Nanobody mutations against an antibiotic biosynthesis monooxygenase, step by step

Our target is the antibiotic biosynthesis monooxygenase from Phnomibacter, possibly one domain of it: MQPLTRVVKLTLMPEHIEAFRQIFQEHKQHIAAFEGCLELNAYQDNQEPHVFFTISRWSHTQALDNYRYSEFFKLLWSRVKPMFAAKAVAHSMTVV
The binder is a nanobody, numbered sequentially along the chain shown, and it starts as: EVQLVESGGGLVQAGGSLRLSCVASGIDLSTSATAWYRQPPGNERDWVATIAGSSIGYADSVKGRFTVSRDNAKNTLYLQMNSLEPEDTATYYCWDLLYVIWGQGTLVTVSS

This is the structural model for those sequences.
Amino acid sequence: MQPLTRVVKLTLMPEHIEAFRQIFQEHKQHIAAFEGCLELNAYQDNQEPHVFFTISRWSHTQALDNYRYSEFFKLLWSRVKPMFAAKAVAHSMTVV
Amino acid sequence: EVQLVESGGGLVQAGGSLRLSCVASGIDLSTSATAWYRQPPGNERDWVATIAGSSIGYADSVKGRFTVSRDNAKNTLYLQMNSLEPEDTATYYCWDLLYVIWGQGTLVTVSS
Repeated sequence: MQPLTRVVKLTLMPEHIEAFRQIFQEHKQHIAAFEGCLELNAYQDNQEPHVFFTISRWSHTQALDNYRYSEFFKLLWSRVKPMFAAKAVAHSMTVV
Repeated sequence: EVQLVESGGGLVQAGGSLRLSCVASGIDLSTSATAWYRQPPGNERDWVATIAGSSIGYADSVKGRFTVSRDNAKNTLYLQMNSLEPEDTATYYCWDLLYVIWGQGTLVTVSS
């Protein structure tokens, strides 16, 4: 099985920046507790403070899919999606 | 209308066990994500455990000692705490993701 990295670019409405930070901090540890999650962080763009990237590393594709299709993810996403100013952009990548 | 009420806190000696309850009204816990948090005296609120559908997660500091469960018929979330240590002393809160609400908390004191 090959590890993979998932990056997600999130563009928030400015009024939701602090709410997003709080929601991520409240749920980061639950996401990281999914089997096969090796690393999870969120980063704020230094020049565009409404732009965030979440970067996670997973032991294999099924581990990421178990998270992405979970009821937990569905509920979390329904909470955060209304805060977006643009469609989220995601890439799943393998180390070269 | 939506309410979470914690109970079951108290004084317990180190090594002991305690079971906390969080009774929900106005929400259906079986279709939500609900969590336990704790706030030690003079400290920030820390995540303890979450249950969402069949997904369960625990903080490293409690893994193996605490068990979260849900009784859908009673619309109640439980936290079974075993092998308690003085550092587990805190006010324990129930929290719901969908409704973004907290309970009032229940105090657990673990004496040495």
Every structure and every verdict in this talk is a computer model's view of the interface, not a laboratory measurement.

1. We begin in CDR2 of the nanobody with Tyr58→Phe, which is a poorer predicted binder than the running best, here the starting design. Tyr58 only grazes the target's Ala33, and with Phe58 the model no longer settles on a placement. The change removes one hydroxyl group, and so slight a contact doesn't explain the loss. The starting design stays.

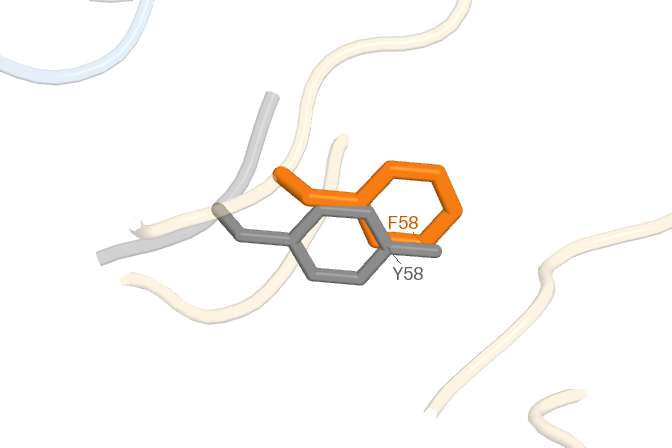
Tyr58→Phe in close-up, old side chain gray and new one orange; no target residue (blue) is close enough to be drawn. In every panel, a dashed line is a polar contact in that particular model; the text counts only contacts that most of the models share.

2. Leu98→Glu, in CDR3, is computed to be unfavorable. Leu98 rests against the target's Leu75, one greasy side chain on another. Glu98 brings a negative charge instead, and the predicted placement becomes uncertain. A likely reason is that a charged group is a poor partner for Leu75. The running best is unchanged.

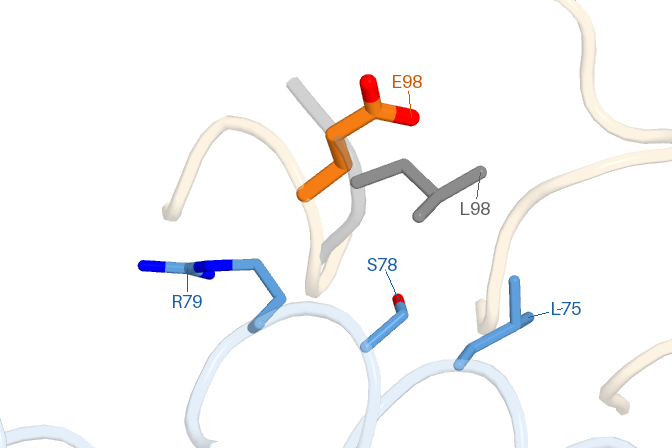
Leu98→Glu in close-up, with target residues Leu75, Ser78 and Arg79.

3. Back in CDR2, Thr50→Ile makes the modelled interaction weaker. Thr50 is a small, partly polar residue that touches the target's His30 and Phe72. Ile50 is greasier and a little larger, and the model can't place the complex with any confidence. Perhaps the lost hydroxyl matters beside His30. Thr50 is kept.

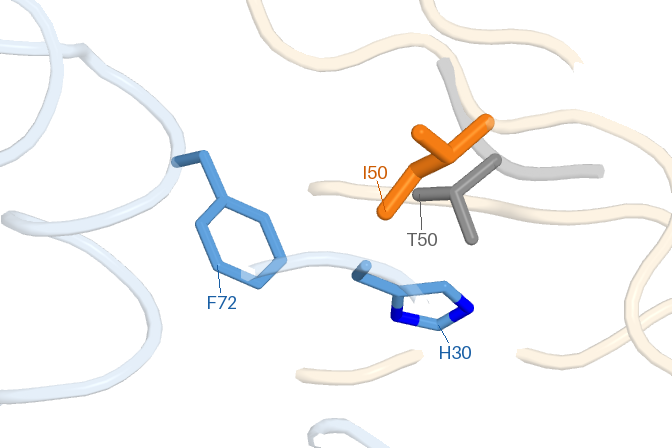
Thr50→Ile in close-up, with target residues His30 and Phe72.

4. Tyr58→Trp returns to the position of the first step, and it too is a poorer predicted binder. The old side chain makes only a glancing contact with the target's Ala33; the new one, larger and still aromatic, comes with no dependable pose. The contacts offer no clear explanation. We carry on from the starting design.

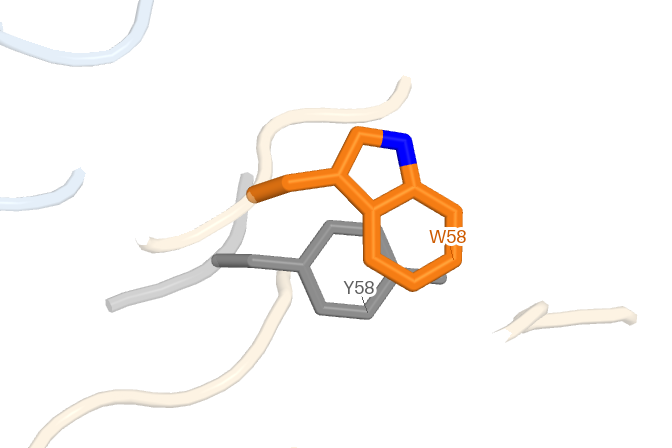
Tyr58→Trp in close-up; no target residue is close enough to be drawn.

5. With Thr50→Gly, the prediction again gets worse. Glycine has no side chain, so nothing is left at position 50 to fill the space against the target's His30 and Phe72. That missing bulk is a reasonable guess at the cause, though the new placement is too unsure to read contact by contact. The mutation is dropped.

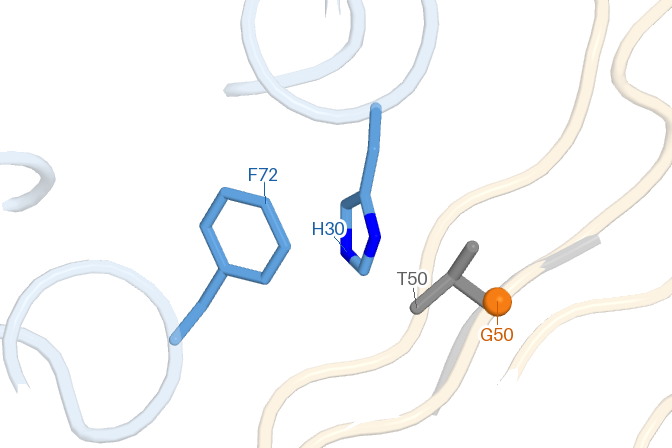
Thr50→Gly in close-up, with target residues His30 and Phe72.

6. Two CDR2 mutations arrive together, Thr50→Asp and Gly57→Met, and the pair is computed to be unfavorable. Thr50 touches His30 and Phe72 on the target, while Gly57 just brushes His30. Asp50 puts a negative charge near the aromatic Phe72, which may hurt, but the pair can't tell us which change is responsible. The model loses its firm placement, and the running best stands.

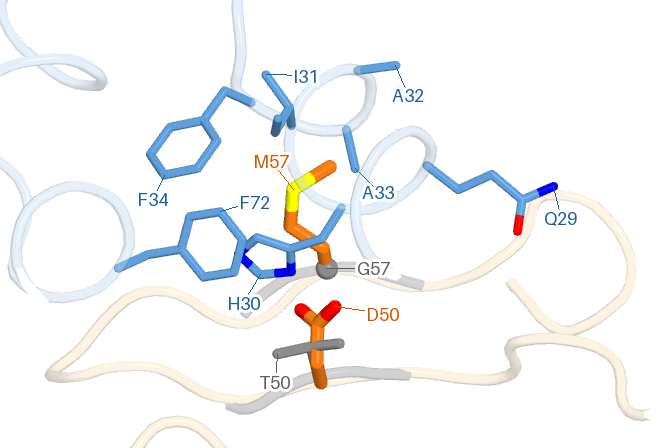
Thr50→Asp and Gly57→Met, laid onto the earlier design's pose, with target residues including His30, Phe34 and Phe72.

7. Thr50→Asn is a poorer predicted binder as well. Asn50 is polar and uncharged like threonine, but bulkier, and it lacks threonine's methyl group. That methyl may be what suits the target's Phe72, since polarity alone doesn't rescue the position. No trustworthy pose comes back, so Thr50 remains.

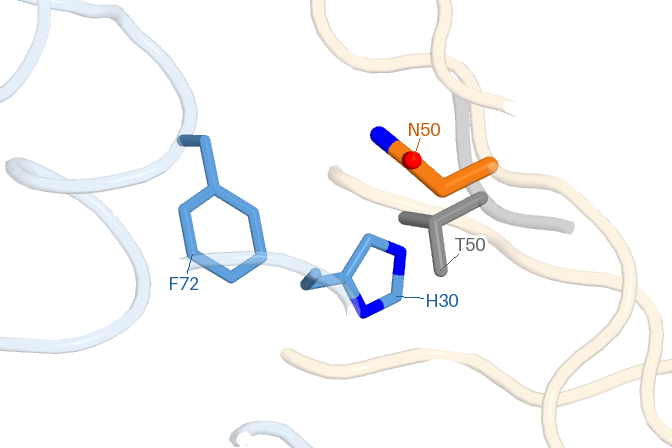
Thr50→Asn in close-up, with target residues His30 and Phe72.

8. Thr50→Pro weakens the modelled interaction too. Proline is similar in size to threonine but has no hydroxyl, and its ring stiffens the backbone. Either difference could disturb the contacts with the target's His30 and Phe72; the uncertain new pose doesn't say which. The starting design is still the one we build on.

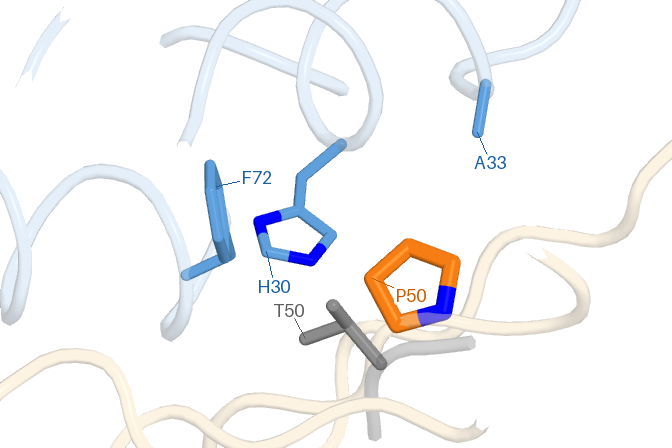
Thr50→Pro in close-up, with target residues His30, Ala33 and Phe72.

9. In CDR3, Leu97→Ile is computed to be unfavorable. Leu97 is a busy residue, touching His27, Leu75, Leu76 and Arg79 of the target. Isoleucine has the same number of atoms and the same greasiness, but it branches closer to the backbone. The inference is that shape matters here, not only hydrophobicity. The model finds no firm placement, and Leu97 is retained.

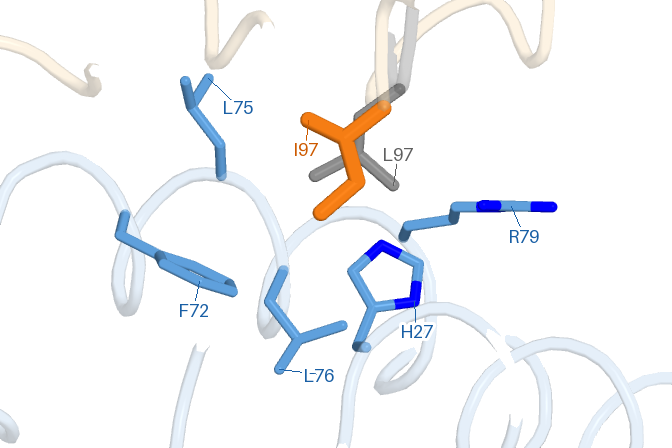
Leu97→Ile in close-up, with target residues His27, Phe72, Leu75, Leu76 and Arg79.

10. This step pairs Ala52→Tyr in CDR2 with Trp95→Asn in CDR3, and the result is a poorer predicted binder. Ala52 sits on the target's Phe72, and Trp95 covers Glu26 and His27. One mutation adds bulk while the other removes a broad aromatic surface. Either could be costly, and they aren't separated. The pair is not carried forward.

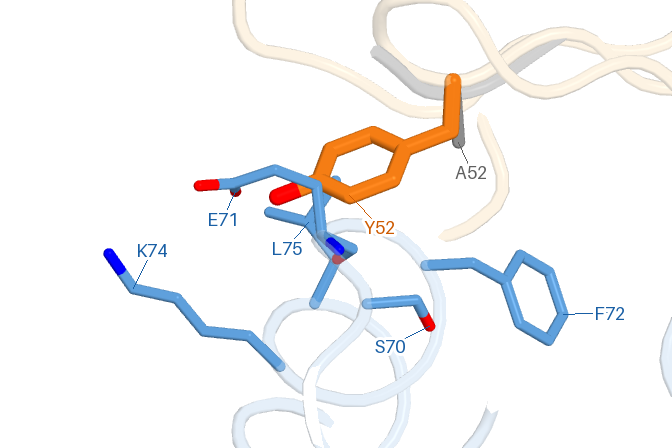
Ala52→Tyr, laid onto the earlier design's pose, with target residues including Glu71, Phe72 and Leu75.

11. Next come Thr31→Asp in CDR1 and Ser54→Thr in CDR2, and the prediction is again worse. Thr31 has only a faint contact with the target's Leu75, and Ser54 has no lasting one. With so little touching the target beforehand, the contacts don't explain why the model loses its placement. The starting design continues.

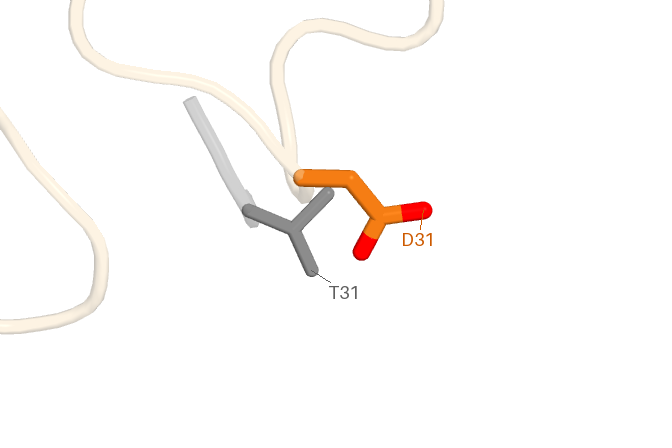
Thr31→Asp in close-up; no target residue is close enough to be drawn.

12. Ser55→Glu and Gly57→Trp, both in CDR2, together give a better predicted binder and become the running best. Ser55 and Gly57 make only light contacts. Now the Glu55 side chain hydrogen-bonds to the backbone of the target's Glu71, and Trp57 covers His30, Phe34 and Phe72. A broad aromatic side chain plausibly suits that aromatic patch. Ala52 also gains contact with Glu71. The credit belongs to the pair.

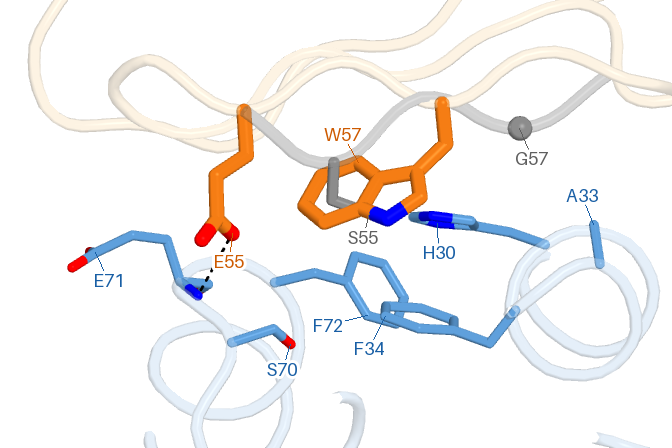
Ser55→Glu and Gly57→Trp in close-up, with target residues including His30, Phe34, Glu71 and Phe72.

13. Tyr58→Trp comes round again, now on the new running best, and the prediction stays about the same. Neither Tyr58 nor Trp58 keeps a steady contact with the target in this version, which fits the lack of change. The same mutation scored worse on the starting design, so the surrounding sequence seems to matter. Tyr58 is kept.

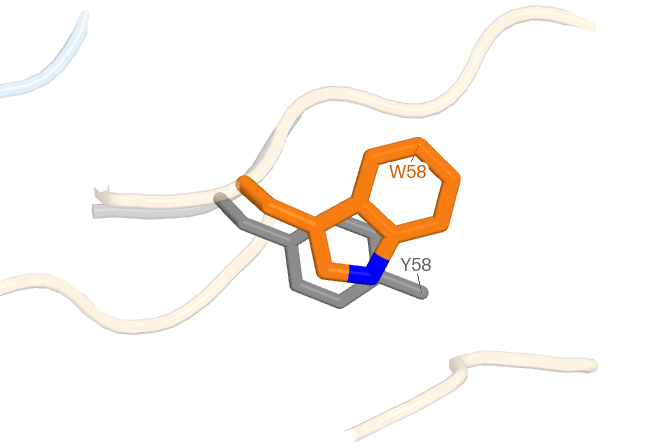
Tyr58→Trp in the newer design, in close-up; no target residue is close enough to be drawn.

14. Ala52→Met, in CDR2, is a far poorer predicted binder. Ala52 is small and lies against the target's Glu71 and Phe72. Met52 is much longer, and the model gives up its confident placement altogether. Crowding is the natural inference, given how little room an alanine needs. The Glu55 and Trp57 design remains the running best.

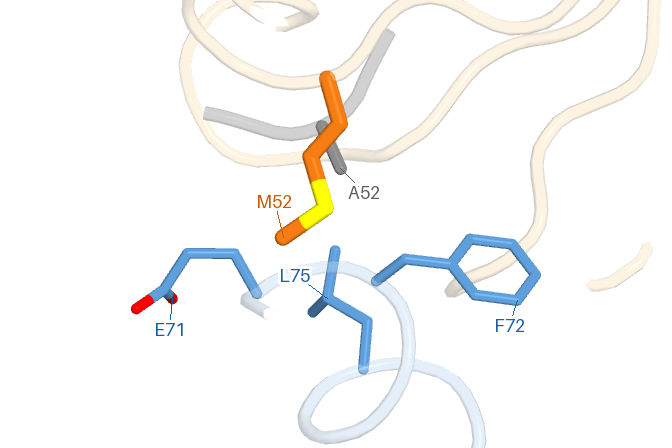
Ala52→Met in close-up, with target residues Glu71, Phe72 and Leu75.

15. In CDR3, Val100→Met is computed to be favorable and is carried forward. Val100 touches only the target's Arg79. Met100 keeps that contact and adds Gln22 and Ile23, probably because its longer, greasy side chain can reach them. Trp95 also gains a hydrogen bond to the target's His27. This is a single mutation, so the predicted gain is its own.

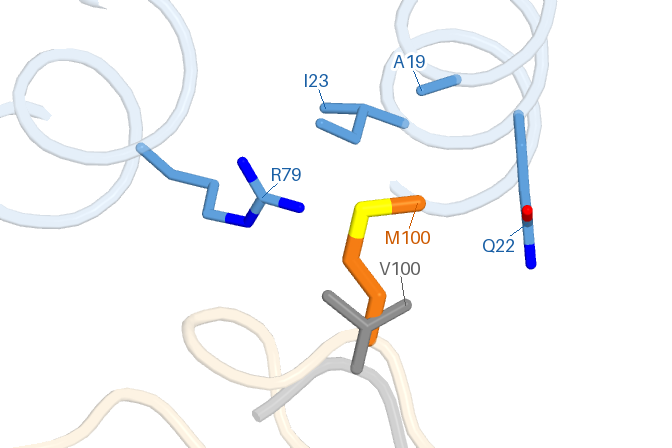
Val100→Met in close-up, with target residues Ala19, Gln22, Ile23 and Arg79.

16. Trp57→Leu tests one of the CDR2 residues already carried forward, and the modelled interaction gets weaker. Trp57 covers His30, Phe34, Ser70 and Phe72 on the target; Leu57 keeps only Phe34. Tyr37 and Trp47 gain hydrogen bonds to His30, and Thr50 gains contact with Phe72, but Trp95 loses its bond to His27. The smaller, non-aromatic surface likely costs more than those gains return. Trp57 stays.

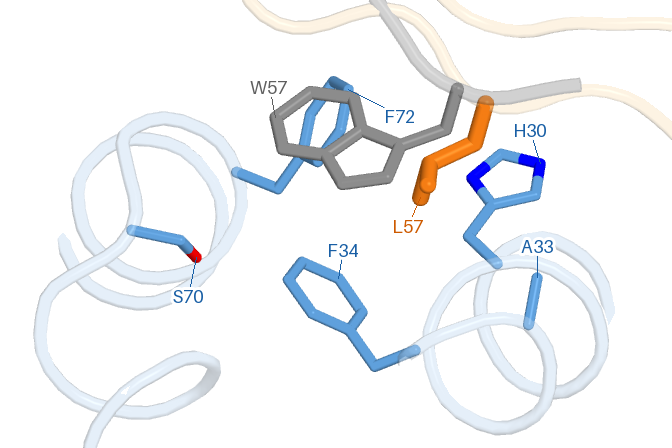
Trp57→Leu in close-up, with target residues including His30, Phe34, Ser70 and Phe72.

17. Leu98→Glu is back, this time on the newer design, and now it is a better predicted binder and the new running best. The side chain's contact with the target's Leu75 goes, while residue 98 keeps its backbone hydrogen bond to Arg79. Elsewhere, Thr50 gains Phe72, Trp95 gains Gln22 and Leu97 gains Ile23. Glutamate's charge may suit nearby Arg79, but that alone can't explain the poorer result on the starting design. Context appears to decide.

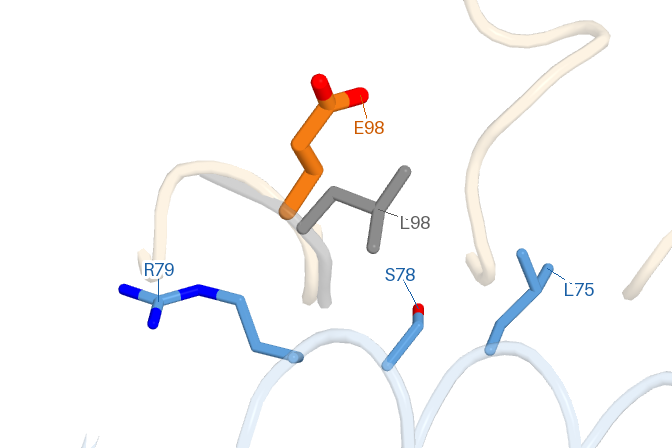
Leu98→Glu in the newer design, in close-up, with target residues Leu75, Ser78 and Arg79.

18. Thr31→Lys and Thr34→Asn, both in CDR1, leave the prediction about where it was. Lys31 grazes the target's Leu75 just as Thr31 does, and position 34 has no steady contact either way. Yet Leu97 loses its contacts with Ile23 and His27 and its backbone hydrogen bond to Arg79. Those losses don't show in the verdict, and the contacts don't say why. The running best is unchanged.

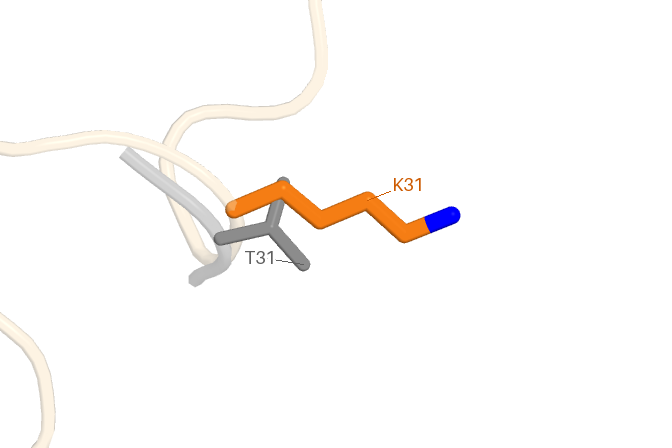
Thr31→Lys in close-up; no target residue is close enough to be drawn.

19. Thr34→Asn returns with Tyr99→Ala in CDR3, and again there is no real change in predicted binding. Neither position holds a steady target contact before or after, which fits the flat result. Leu97 does lose its backbone hydrogen bond to Arg79, without a visible penalty. The pair is not adopted.

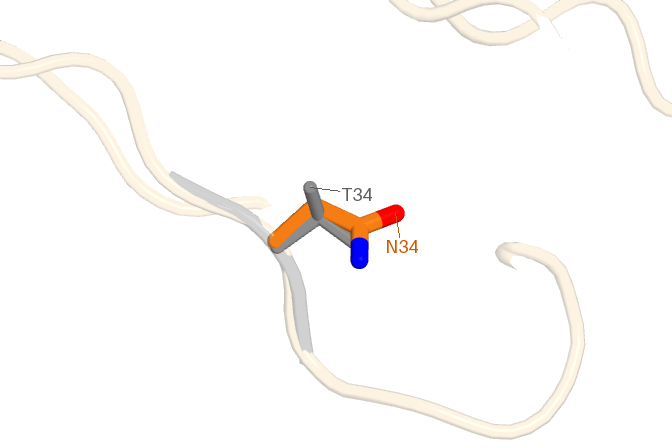
Thr34→Asn in close-up; no target residue is close enough to be drawn.

The overall best is therefore the design from step 17, with Glu55, Trp57, Glu98 and Met100, and it is a far better predicted binder than the start: EVQLVESGGGLVQAGGSLRLSCVASGIDLSTSATAWYRQPPGNERDWVATIAGSEIWYADSVKGRFTVSRDNAKNTLYLQMNSLEPEDTATYYCWDLEYMIWGQGTLVTVSS

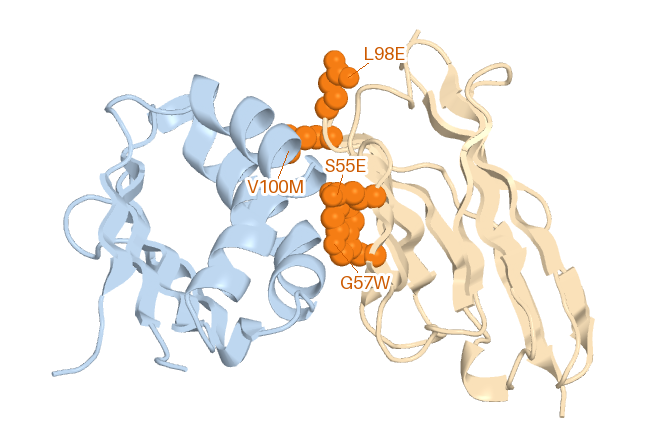
The whole final complex, target pale blue and nanobody pale orange, with the side chains that differ from the start as orange spheres.

So what does this target want from a binder, as far as the predictions go? They favor a broad aromatic at position 57, over His30, Phe34 and Phe72: tryptophan is preferred to leucine there. Glu55 came in with Trp57, so its own share is unknown, though its hydrogen bond to Glu71's backbone is a sensible reason to keep it. Beside them, position 52 wants to stay small; methionine there is strongly disfavored, and tyrosine failed only as part of a pair. At position 50, threonine is preferred to every replacement tried, though aspartate was tested only alongside another mutation.

In CDR3, a long, greasy, flexible side chain at 100 is favored for reaching Gln22 and Ile23 beside Arg79. Leu97 is best left alone, since even isoleucine is predicted to be worse. Trp95 covers Gln22, Glu26 and His27, and its only replacement came in a poorer pair, so keeping it is prudent rather than proven. Glu98 is favored only once the other changes are in place.

That last point carries a caution. Leu98→Glu and Tyr58→Trp both look worse on the starting design and not on later ones, so an early predicted failure, including those at 50 and 97, may partly reflect a fragile starting pose. Positions 31, 34 and 99, which barely meet the target, offer little predicted gain in the changes tried on the final design.